Engineer: The target is a toxin from Actinomycetota, possibly a single domain of it: MEILRSAFRHGVADEDIHHALRGALAVDEVGEDPLRYLVLGPDRAGNLLELVVLDRPQGPAVIHAMGMRPKYRSLLPKGW

The starting antibody Fv, numbered sequentially along each chain, is: VH: EVQLVESGGGLVQPGGSLRLSCAASGYTNNYYLMNWVRQAPGKGLEWMGWIRIRTGETIYADSVKGRFTFSLDTSKSTAYLQMNSLRAEDTAVYYCARQDVVIKDTYWGQGTLVTVSS VL: DIQMTQSPSSLSASVGDRVTITCKASQNVYSNLAWYQQKPGKAPKALIYSASYLSSGVPYRFSGSGSGTDFTLTISSLQPEDFATYYCQQIYSDPWTFGQGTKVEIK

Computed backbone of the complex, before any changes:
């Protein structure tokens, strides 16, 4: 997974971004051309992050990462 | 810990039917595709299609379209492969493989053997 | 359908050798290519996703490169546990076709 420089603006470490991706709790499509995903998942300490991922022709890329805002709590899954 | 376990394989007569299960555990979300892939003895891998876990949308390879059906039981975190009108050439190890829609990485189950023989 | 052609079909190598396997797509698949390792009697294991990124837990001696139609899997220093069959797969367009496989054997 490529992580663009813009994803580091809020001080989230590379390893925490990867941790949140591997443990993603919710994914939502939030844009097209290219496809854009909102991803909610925990960092290594268990704190929730919000990530934005682009599905580009050259491969997926994280363009944004920060502490999850409370407004996204309702997107967290209940099962499957 | 994430796991995929296939079951339901066995010996079946030509023209018969069999249902395979793929039980998933340890997953934190439903934003993935469950692929079915088979491998005939001594042969390469053959993609059979996928089912999108969140929606139930399916795509089938032409070789199985019309004879095989993918389905889900979301309460059991289980995907199913219903196989009908089985033929000798359907003899293979059947795998389920989870593909993450965002990352695009793949997790494989261990497979279940289906033998179609008189 | 997009045809995936692996080269070579088989190879013999010694522990410590640099091994290169190629995969050619009949059409542009961009970076939508995966590499898998399969040992006899075992399920495939993911090695590389999106042409060049290591799957979790894969040793750094594995690397992938390429985009478009021409892709390469490299093992920088072959280990005893790397003797297996390797498959590429395109995931750009249905059907998501596999290459025919490359068997890596001990010399």
């Amino acid at each position: 997974m490529e992580i663009l420089r813009s994803a580091f603006r809020h001080g989230v470490a590379d390893e925490d971004i990867h941790h949140a991706l591997r443990g993603a709790l919710a994914v939502d499509e939030v844009g097209e051309d290219p496809l854009r995903y909102l991803v909610l998942g925990p960092d290594r300490a268990g704190n929730l992050l919000e990530l934005v991922v682009l599905d580009r022709p050259q491969g997926p890329a994280v363009i944004h990462a920060m502490g999850m805002r409370p407004k996204y709590r309702s997107l967290l899954p209940k099962g499957w | 810990e994430v796991q995929l376990v296939e079951s339901g394989g066995g010996l079946v007569q030509p023209g018969g039917s069999l249902r395979l299960s793929c039980a998933a555990s340890g997953y934190t979300n439903n934003y993935y595709l469950m692929n079915w892939v088979r491998q005939a003895p001594g042969k390469g891998l053959e993609w059979m299609g996928w089912i999108r876990i969140r929606t139930g949308e399916t795509i089938y390879a032409d070789s199985v379209k019309g004879r095989f059906t993918f389905s889900l039981d979301t309460s059991k975190s289980t995907a199913y492969l219903q196989m009908n009108s089985l033929r000798a050439e359907d003899t293979a190890v059947y795998y389920c493989a989870r593909q993450d829609v965002v990352i695009k990485d793949t997790y494989w189950g261990q497979g279940t053997l289906v033998t179609v023989s008189s | 359908d997009i045809q995936m052609t692996q080269s070579p079909s088989s190879l013999s190598a010694s522990v410590g050798d640099r091994v290169t396997i190629t995969c050619k797509a009949s059409q542009n698949v961009y970076s939508n290519l995966a590499w898998y390792q399969q040992k006899p009697g075992k399920a495939p294991k993911a090695l590389i996703y999106s042409a060049s990124y290591l799957s979790s837990g894969v040793p750094y001696r594995f690397s992938g490169s390429g985009s478009g139609t021409d892709f390469t899997l490299t093992i920088s220093s072959l280990q005893p546990e790397d003797f297996a069959t390797y498959y590429c797969q395109q995931i750009y367009s249905d059907p998501w076709t596999f290459g025919q496989g490359t068997k890596v054997e001990i010399k």

Analyst: None of these binders has been made or assayed, so every structure and binding effect here is a prediction.

Engineer: The first candidate is light-chain p.Ser31His. The serine hydrogen-bonds to the backbone of target Pro57 and Gln58 and rests against Gln58. What happens?

Analyst: Predicted affinity is about the same, so the starting design remains the incumbent. Histidine still bonds to both residues and also touches target Gly59, while heavy-chain Arg54 gains a hydrogen bond to the backbone of target Val27. This loop seems to accept either polar side chain.

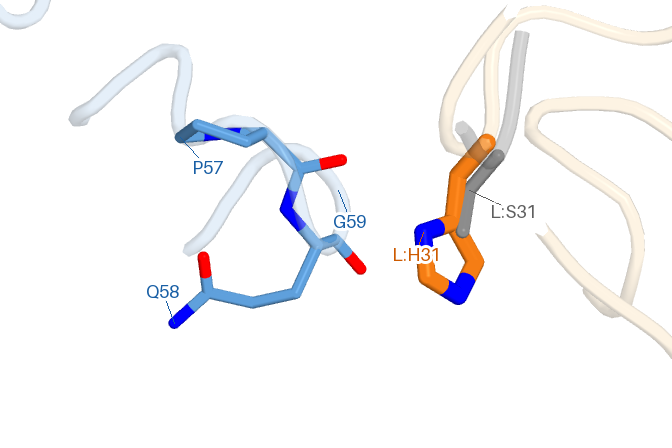
Light-chain p.Ser31His beside target Pro57, Gln58 and Gly59, with the old side chain gray, the new one orange and target residues blue. The close-ups each come from a single predicted structure, whose polar contacts are dashed; the text goes by what most predictions agree on, which may be fewer bonds.

Engineer: What about heavy-chain p.Lys104Asn? That CDR-H3 lysine forms a salt bridge with target Asp55.

Analyst: Computed binding goes down. Asparagine only grazes target Pro60, and the binder shifts, gaining contacts at target Asp28 and Glu29 but losing those at Ala24. A short, neutral side chain probably cannot replace lysine's reach and charge.

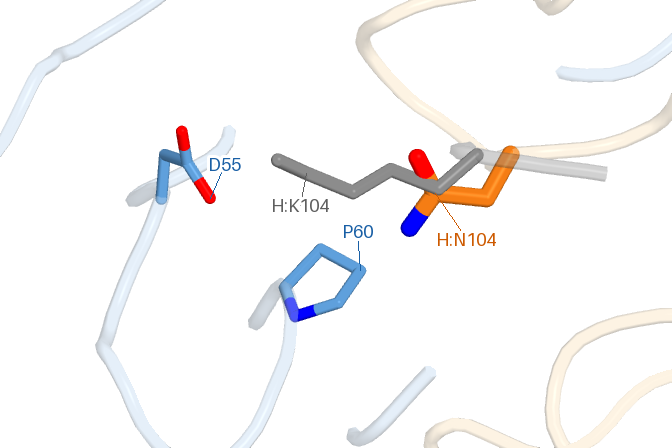
Heavy-chain p.Lys104Asn with target Asp55 and Pro60.

Engineer: Heavy-chain p.Tyr32Leu changes a CDR-H1 residue with no consistent target contact. Does it matter?

Analyst: The candidate is less likely to bind, by the model. Leucine brushes target Trp80, which heavy-chain Ala24 and Met34 now contact, but the light chain loses contacts with target Pro57, Gln58 and Glu2. The tyrosine may support the binding geometry indirectly.

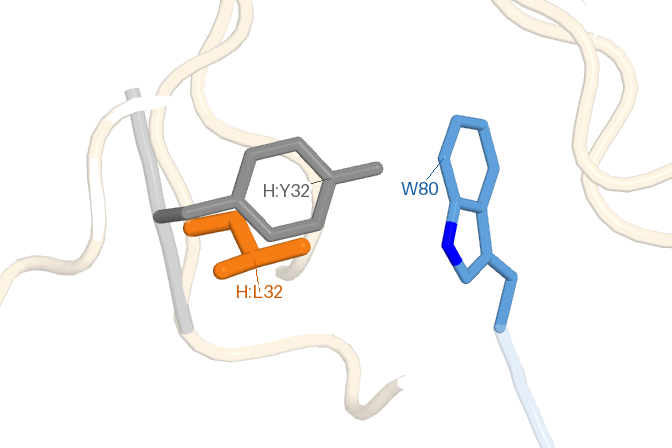
Heavy-chain p.Tyr32Leu near target Trp80.

Engineer: And heavy-chain p.Lys104Tyr, at the lysine that pairs with target Asp55?

Analyst: Predicted affinity falls sharply. The model finds no reliable placement for the binder, so there are no new contacts to describe. Both neutral replacements fare worse than lysine, which suggests the charge pair matters, and the bulky ring may also fit poorly.

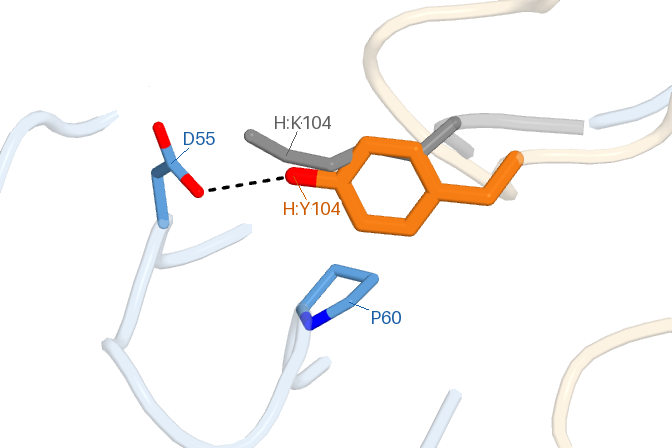
Heavy-chain p.Lys104Tyr with target Asp55 and Pro60.

Engineer: Next, heavy-chain p.Tyr31Phe comes with light-chain p.Tyr30Gly. Tyr31 lies against target Val27 and Tyr37 and hydrogen-bonds to Glu29, while Tyr30 touches target Pro57.

Analyst: Computed binding is essentially unchanged, and neither is kept. Phenylalanine gives up the Glu29 bond and settles along target Leu25, Ala26 and Val27, while glycine hardly reaches Pro57. The heavy-chain hydroxyl and the light-chain ring may both be dispensable, though opposing effects could cancel.

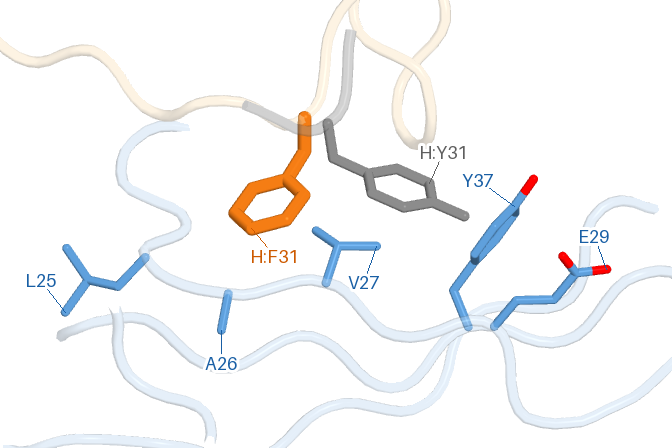
Heavy-chain p.Tyr31Phe with target Leu25, Ala26, Val27, Glu29 and Tyr37.

Engineer: Heavy-chain Asn29 touches target Ala24 and Leu25 and bonds to the Ala24 backbone. How does p.Asn29Ser fare?

Analyst: Predicted affinity is lower. Serine makes no lasting contact, and neighboring heavy-chain Thr28 loses its own bond to Ala24. Serine is probably too small to hold this part of CDR-H1 against the target.

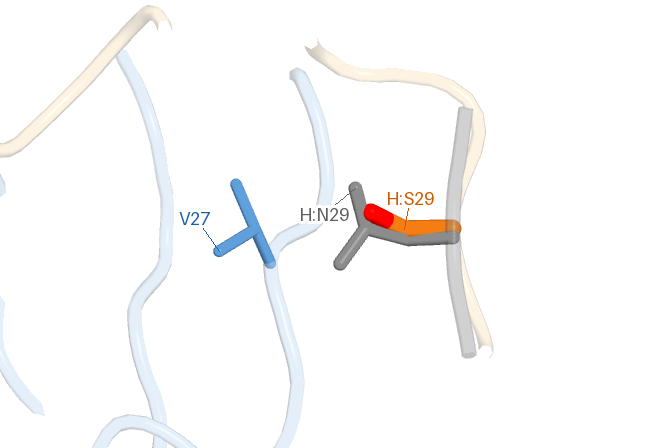
Heavy-chain p.Asn29Ser near target Val27, with the old binder laid onto the new pose.

Engineer: What does heavy-chain p.Tyr31Leu do, replacing the ring that meets target Val27, Glu29 and Tyr37?

Analyst: Computed binding goes down a long way. Of those partners, leucine keeps only Val27. Since phenylalanine is tolerated in the paired candidate, the position seems to need a broad aromatic face, with hydrophobicity alone being insufficient.

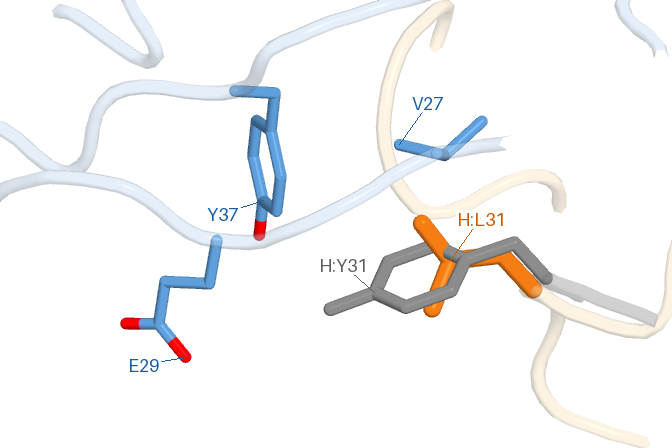
Heavy-chain p.Tyr31Leu with target Val27, Glu29 and Tyr37.

Engineer: Heavy-chain p.Thr106Phe is in CDR-H3, where the threonine stays clear of the target. What is the result?

Analyst: Predicted affinity rises, and this becomes the incumbent. Phenylalanine also stays clear, but heavy-chain Lys104 now meets target Pro60, and heavy-chain Arg54 bonds to the backbone of target Val27. The ring might steady CDR-H3, though no direct contact explains the gain.

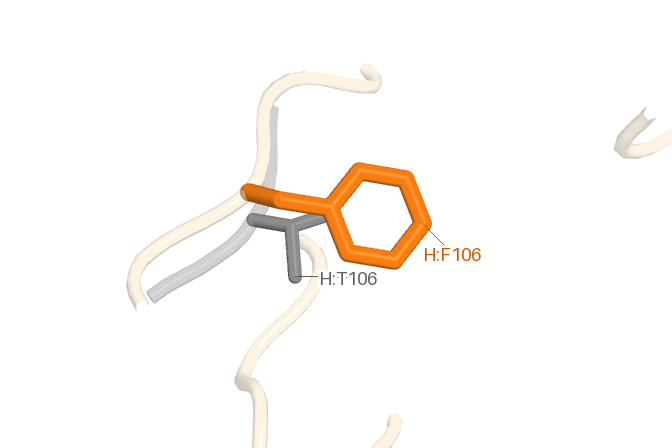
Heavy-chain p.Thr106Phe, with no target residue close enough to draw.

Engineer: On that background, take heavy-chain p.Tyr31Arg with light-chain p.Ser31Gly. The tyrosine still engages target Val27, Glu29 and Tyr37, and the serine touches Gln58.

Analyst: This pair is far less likely to bind, by the model. Arginine keeps Val27 but bonds to the backbone of target Leu21, abandoning Glu29 and Tyr37. Glycine loses touch with the target, and the binder moves, breaking CDR-H1 contacts with target Gly23 and Ala24. Losing the ring is a plausible cause, but this candidate cannot separate the substitutions.

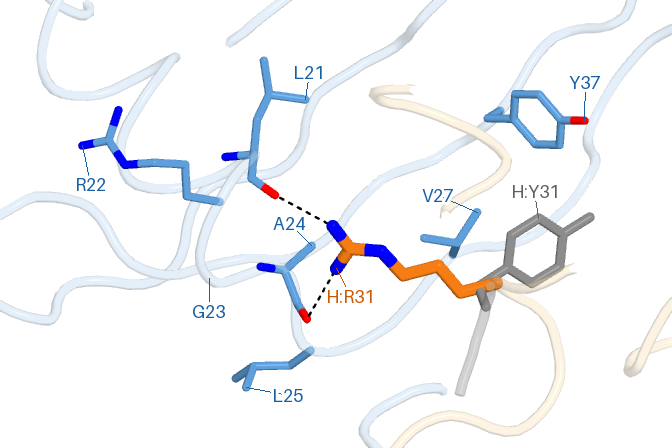
Heavy-chain p.Tyr31Arg with target Leu21 through Leu25, Val27 and Tyr37.

Engineer: What about light-chain p.Tyr30Phe, at the CDR-L1 tyrosine resting on target Pro57?

Analyst: Predicted affinity holds level, and the incumbent stays. Phenylalanine sits against Pro57 too, so the hydroxyl apparently adds little.

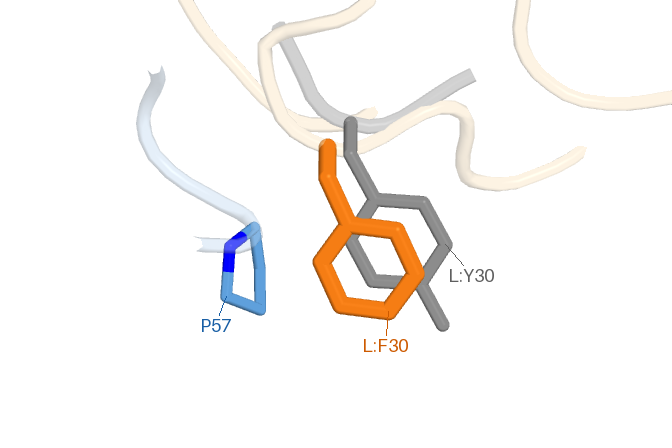
Light-chain p.Tyr30Phe beside target Pro57.

Engineer: Now heavy-chain p.Asn29Phe is combined with light-chain p.Tyr30Trp. The asparagine contacts target Ala24 and Leu25, including the Ala24 backbone bond, and the tyrosine contacts Pro57.

Analyst: Computed binding goes up, and both carry forward. Tryptophan lies against target Gln58, while phenylalanine has no persistent partner and CDR-H1 gives up its bonds to target Gly23 and Ala24. Heavy-chain Arg54 trades its Val27 bond for a salt bridge with target Glu29, and light-chain Asn32 and Tyr53 bond to the backbone of target Pro57 and Met1, respectively. The gain may come from this rearrangement, but the pairing leaves each substitution's share unknown.

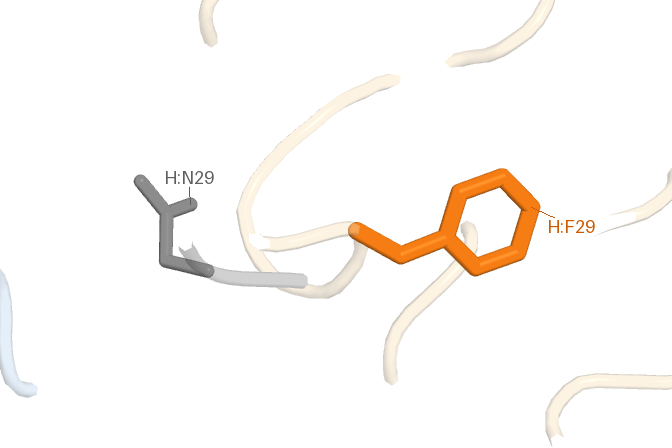
Heavy-chain p.Asn29Phe, with the old binder laid onto the new pose and no target residue close enough to draw.

Engineer: Heavy-chain Thr28 has no regular target contact in this incumbent. What does p.Thr28Ile give?

Analyst: Predicted affinity is higher, making it the new incumbent. Isoleucine stays off the target as well. Heavy-chain Tyr31 now presses against target Glu29, while those new light-chain bonds to Pro57 and Met1 disappear. A better-seated CDR-H1 is possible, but the contacts do not settle it.

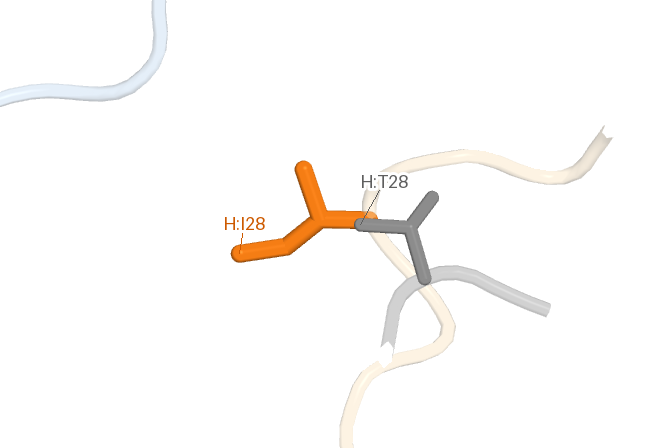
Heavy-chain p.Thr28Ile, with no target residue near enough to draw.

Engineer: Heavy-chain p.Phe29Asn restores the original residue. In the incumbent, the phenylalanine now touches target Leu25.

Analyst: Predicted affinity falls steeply. Asparagine neither holds Leu25 nor recovers its old bond to Ala24. This isolates Phe29 as important on the current background, perhaps through nonpolar contact or by shaping the loop.

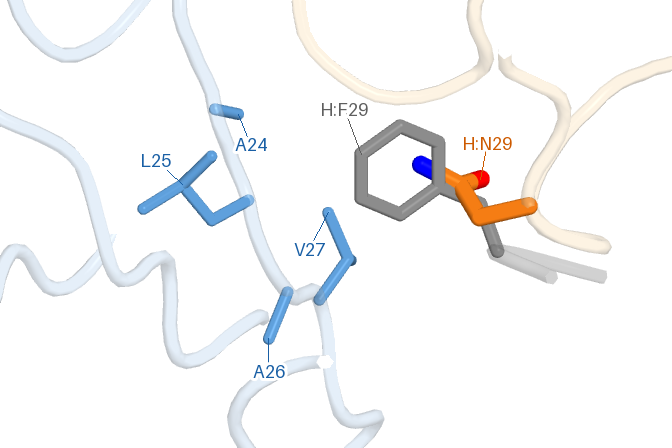
Heavy-chain p.Phe29Asn with target Ala24, Leu25, Ala26 and Val27.

Engineer: What about heavy-chain p.Tyr31Arg alone? The tyrosine now covers target Val27, Asp28, Glu29 and Tyr37 and bonds to the Glu29 backbone.

Analyst: Computed binding goes down heavily. Arginine again turns to the backbone of target Leu21 and retains only Val27 from that patch. Heavy-chain Arg52 and Arg54 gain salt bridges with target Glu29 and Asp28, respectively, without making up the loss. Despite the nearby acids, this position appears to favor a ring over a positive charge.

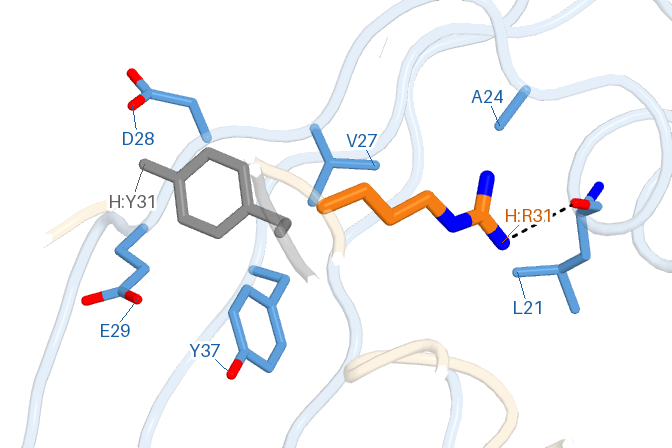
Heavy-chain p.Tyr31Arg with target Leu21, Ala24, Val27, Asp28, Glu29 and Tyr37.

Engineer: Heavy-chain p.Arg54Gly changes the CDR-H2 arginine that forms a salt bridge with target Glu29. How does that go?

Analyst: The candidate is much less likely to bind, by the model. Glycine does not reach the target, and heavy-chain Tyr31 loses its hold on target Asp28 and Glu29. The arginine likely helps seat that tyrosine as well as supplying charge, and glycine may also loosen the loop.

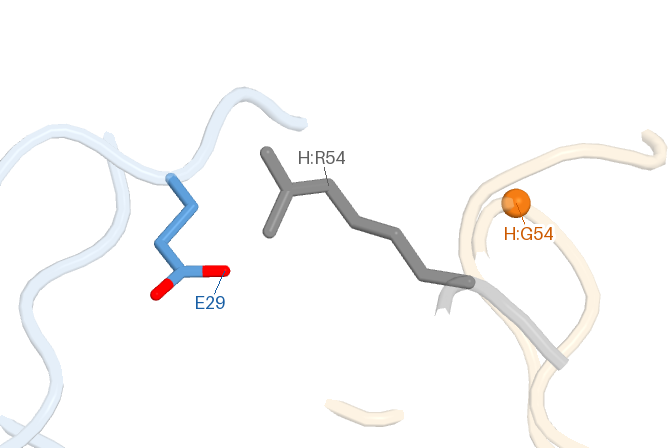
Heavy-chain p.Arg54Gly with target Glu29.

Engineer: Light-chain Tyr53, in CDR-L2, lies against target Met1 and His18. What does p.Tyr53Leu do?

Analyst: Predicted affinity rises, and the substitution is kept. Leucine retains both partners, and light-chain Ser50 gains a hydrogen bond to the Met1 backbone, although light-chain Tyr92 loses contact with target Pro57. The smaller nonpolar side chain may let the loop sit closer to Met1.

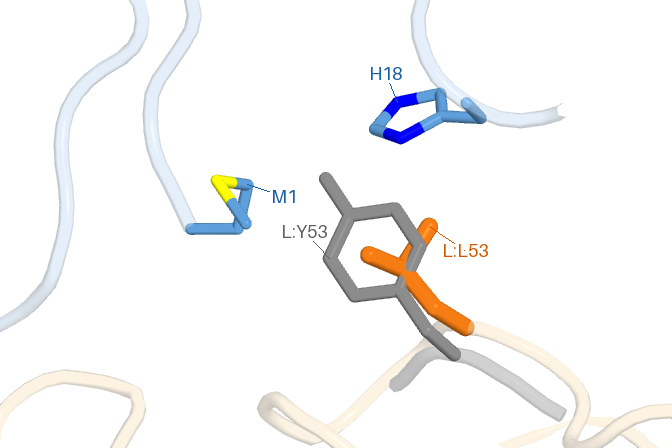
Light-chain p.Tyr53Leu with target Met1 and His18.

Engineer: Which design comes out best overall?

Analyst: That last incumbent, with heavy-chain p.Thr28Ile, p.Asn29Phe and p.Thr106Phe and light-chain p.Tyr30Trp and p.Tyr53Leu. Its predicted affinity is far higher than the starting design's, and the model is confident in its interface.

Its sequence is: VH: EVQLVESGGGLVQPGGSLRLSCAASGYIFNYYLMNWVRQAPGKGLEWMGWIRIRTGETIYADSVKGRFTFSLDTSKSTAYLQMNSLRAEDTAVYYCARQDVVIKDFYWGQGTLVTVSS VL: DIQMTQSPSSLSASVGDRVTITCKASQNVWSNLAWYQQKPGKAPKALIYSASLLSSGVPYRFSGSGSGTDFTLTISSLQPEDFATYYCQQIYSDPWTFGQGTKVEIK

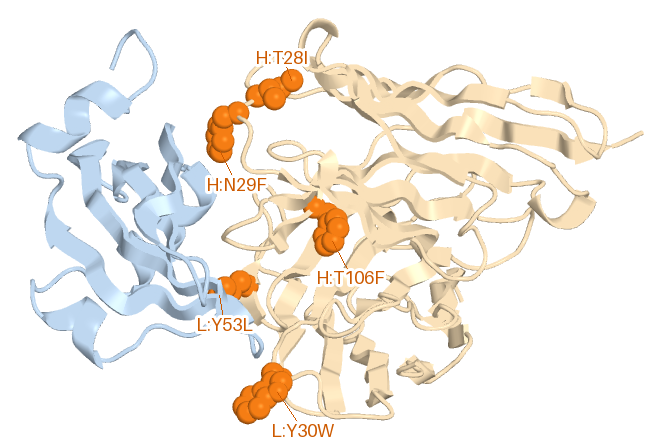
The whole final complex, with the target pale blue, the binder pale orange and side chains that differ from the start as orange spheres.

Engineer: So what does this target want from a binder?

Analyst: The predictions favor an aromatic ring at heavy-chain position 31, over target Val27, Asp28, Glu29 and Tyr37, and a long positive side chain at heavy-chain 104, paired with target Asp55. Between them, heavy-chain Val101, Val102 and Ile103 supply nonpolar contact across target Tyr37, Val27, Val39, Val53, Met1, Leu21 and Arg22, though no candidate varies those binder residues.

On the light chain, they favor leucine over tyrosine at position 53, against target Met1 and His18, with Ser50 bonding to the Met1 backbone. Light-chain Trp30 and Asn32 meet target Gln58, but position 30 looks tolerant and tryptophan's own benefit is unproven. Heavy-chain Ile28, Phe29, Arg54 and Phe106 are also favored, even though none shows a firm target contact in the final complex.

The substitutions to avoid, by these predictions, are all in the heavy chain: leucine or arginine at 31, leucine at 32, glycine at 54, neutral replacements for Lys104, and small polar residues at 29, particularly once Ile28 and light-chain Trp30 are in place.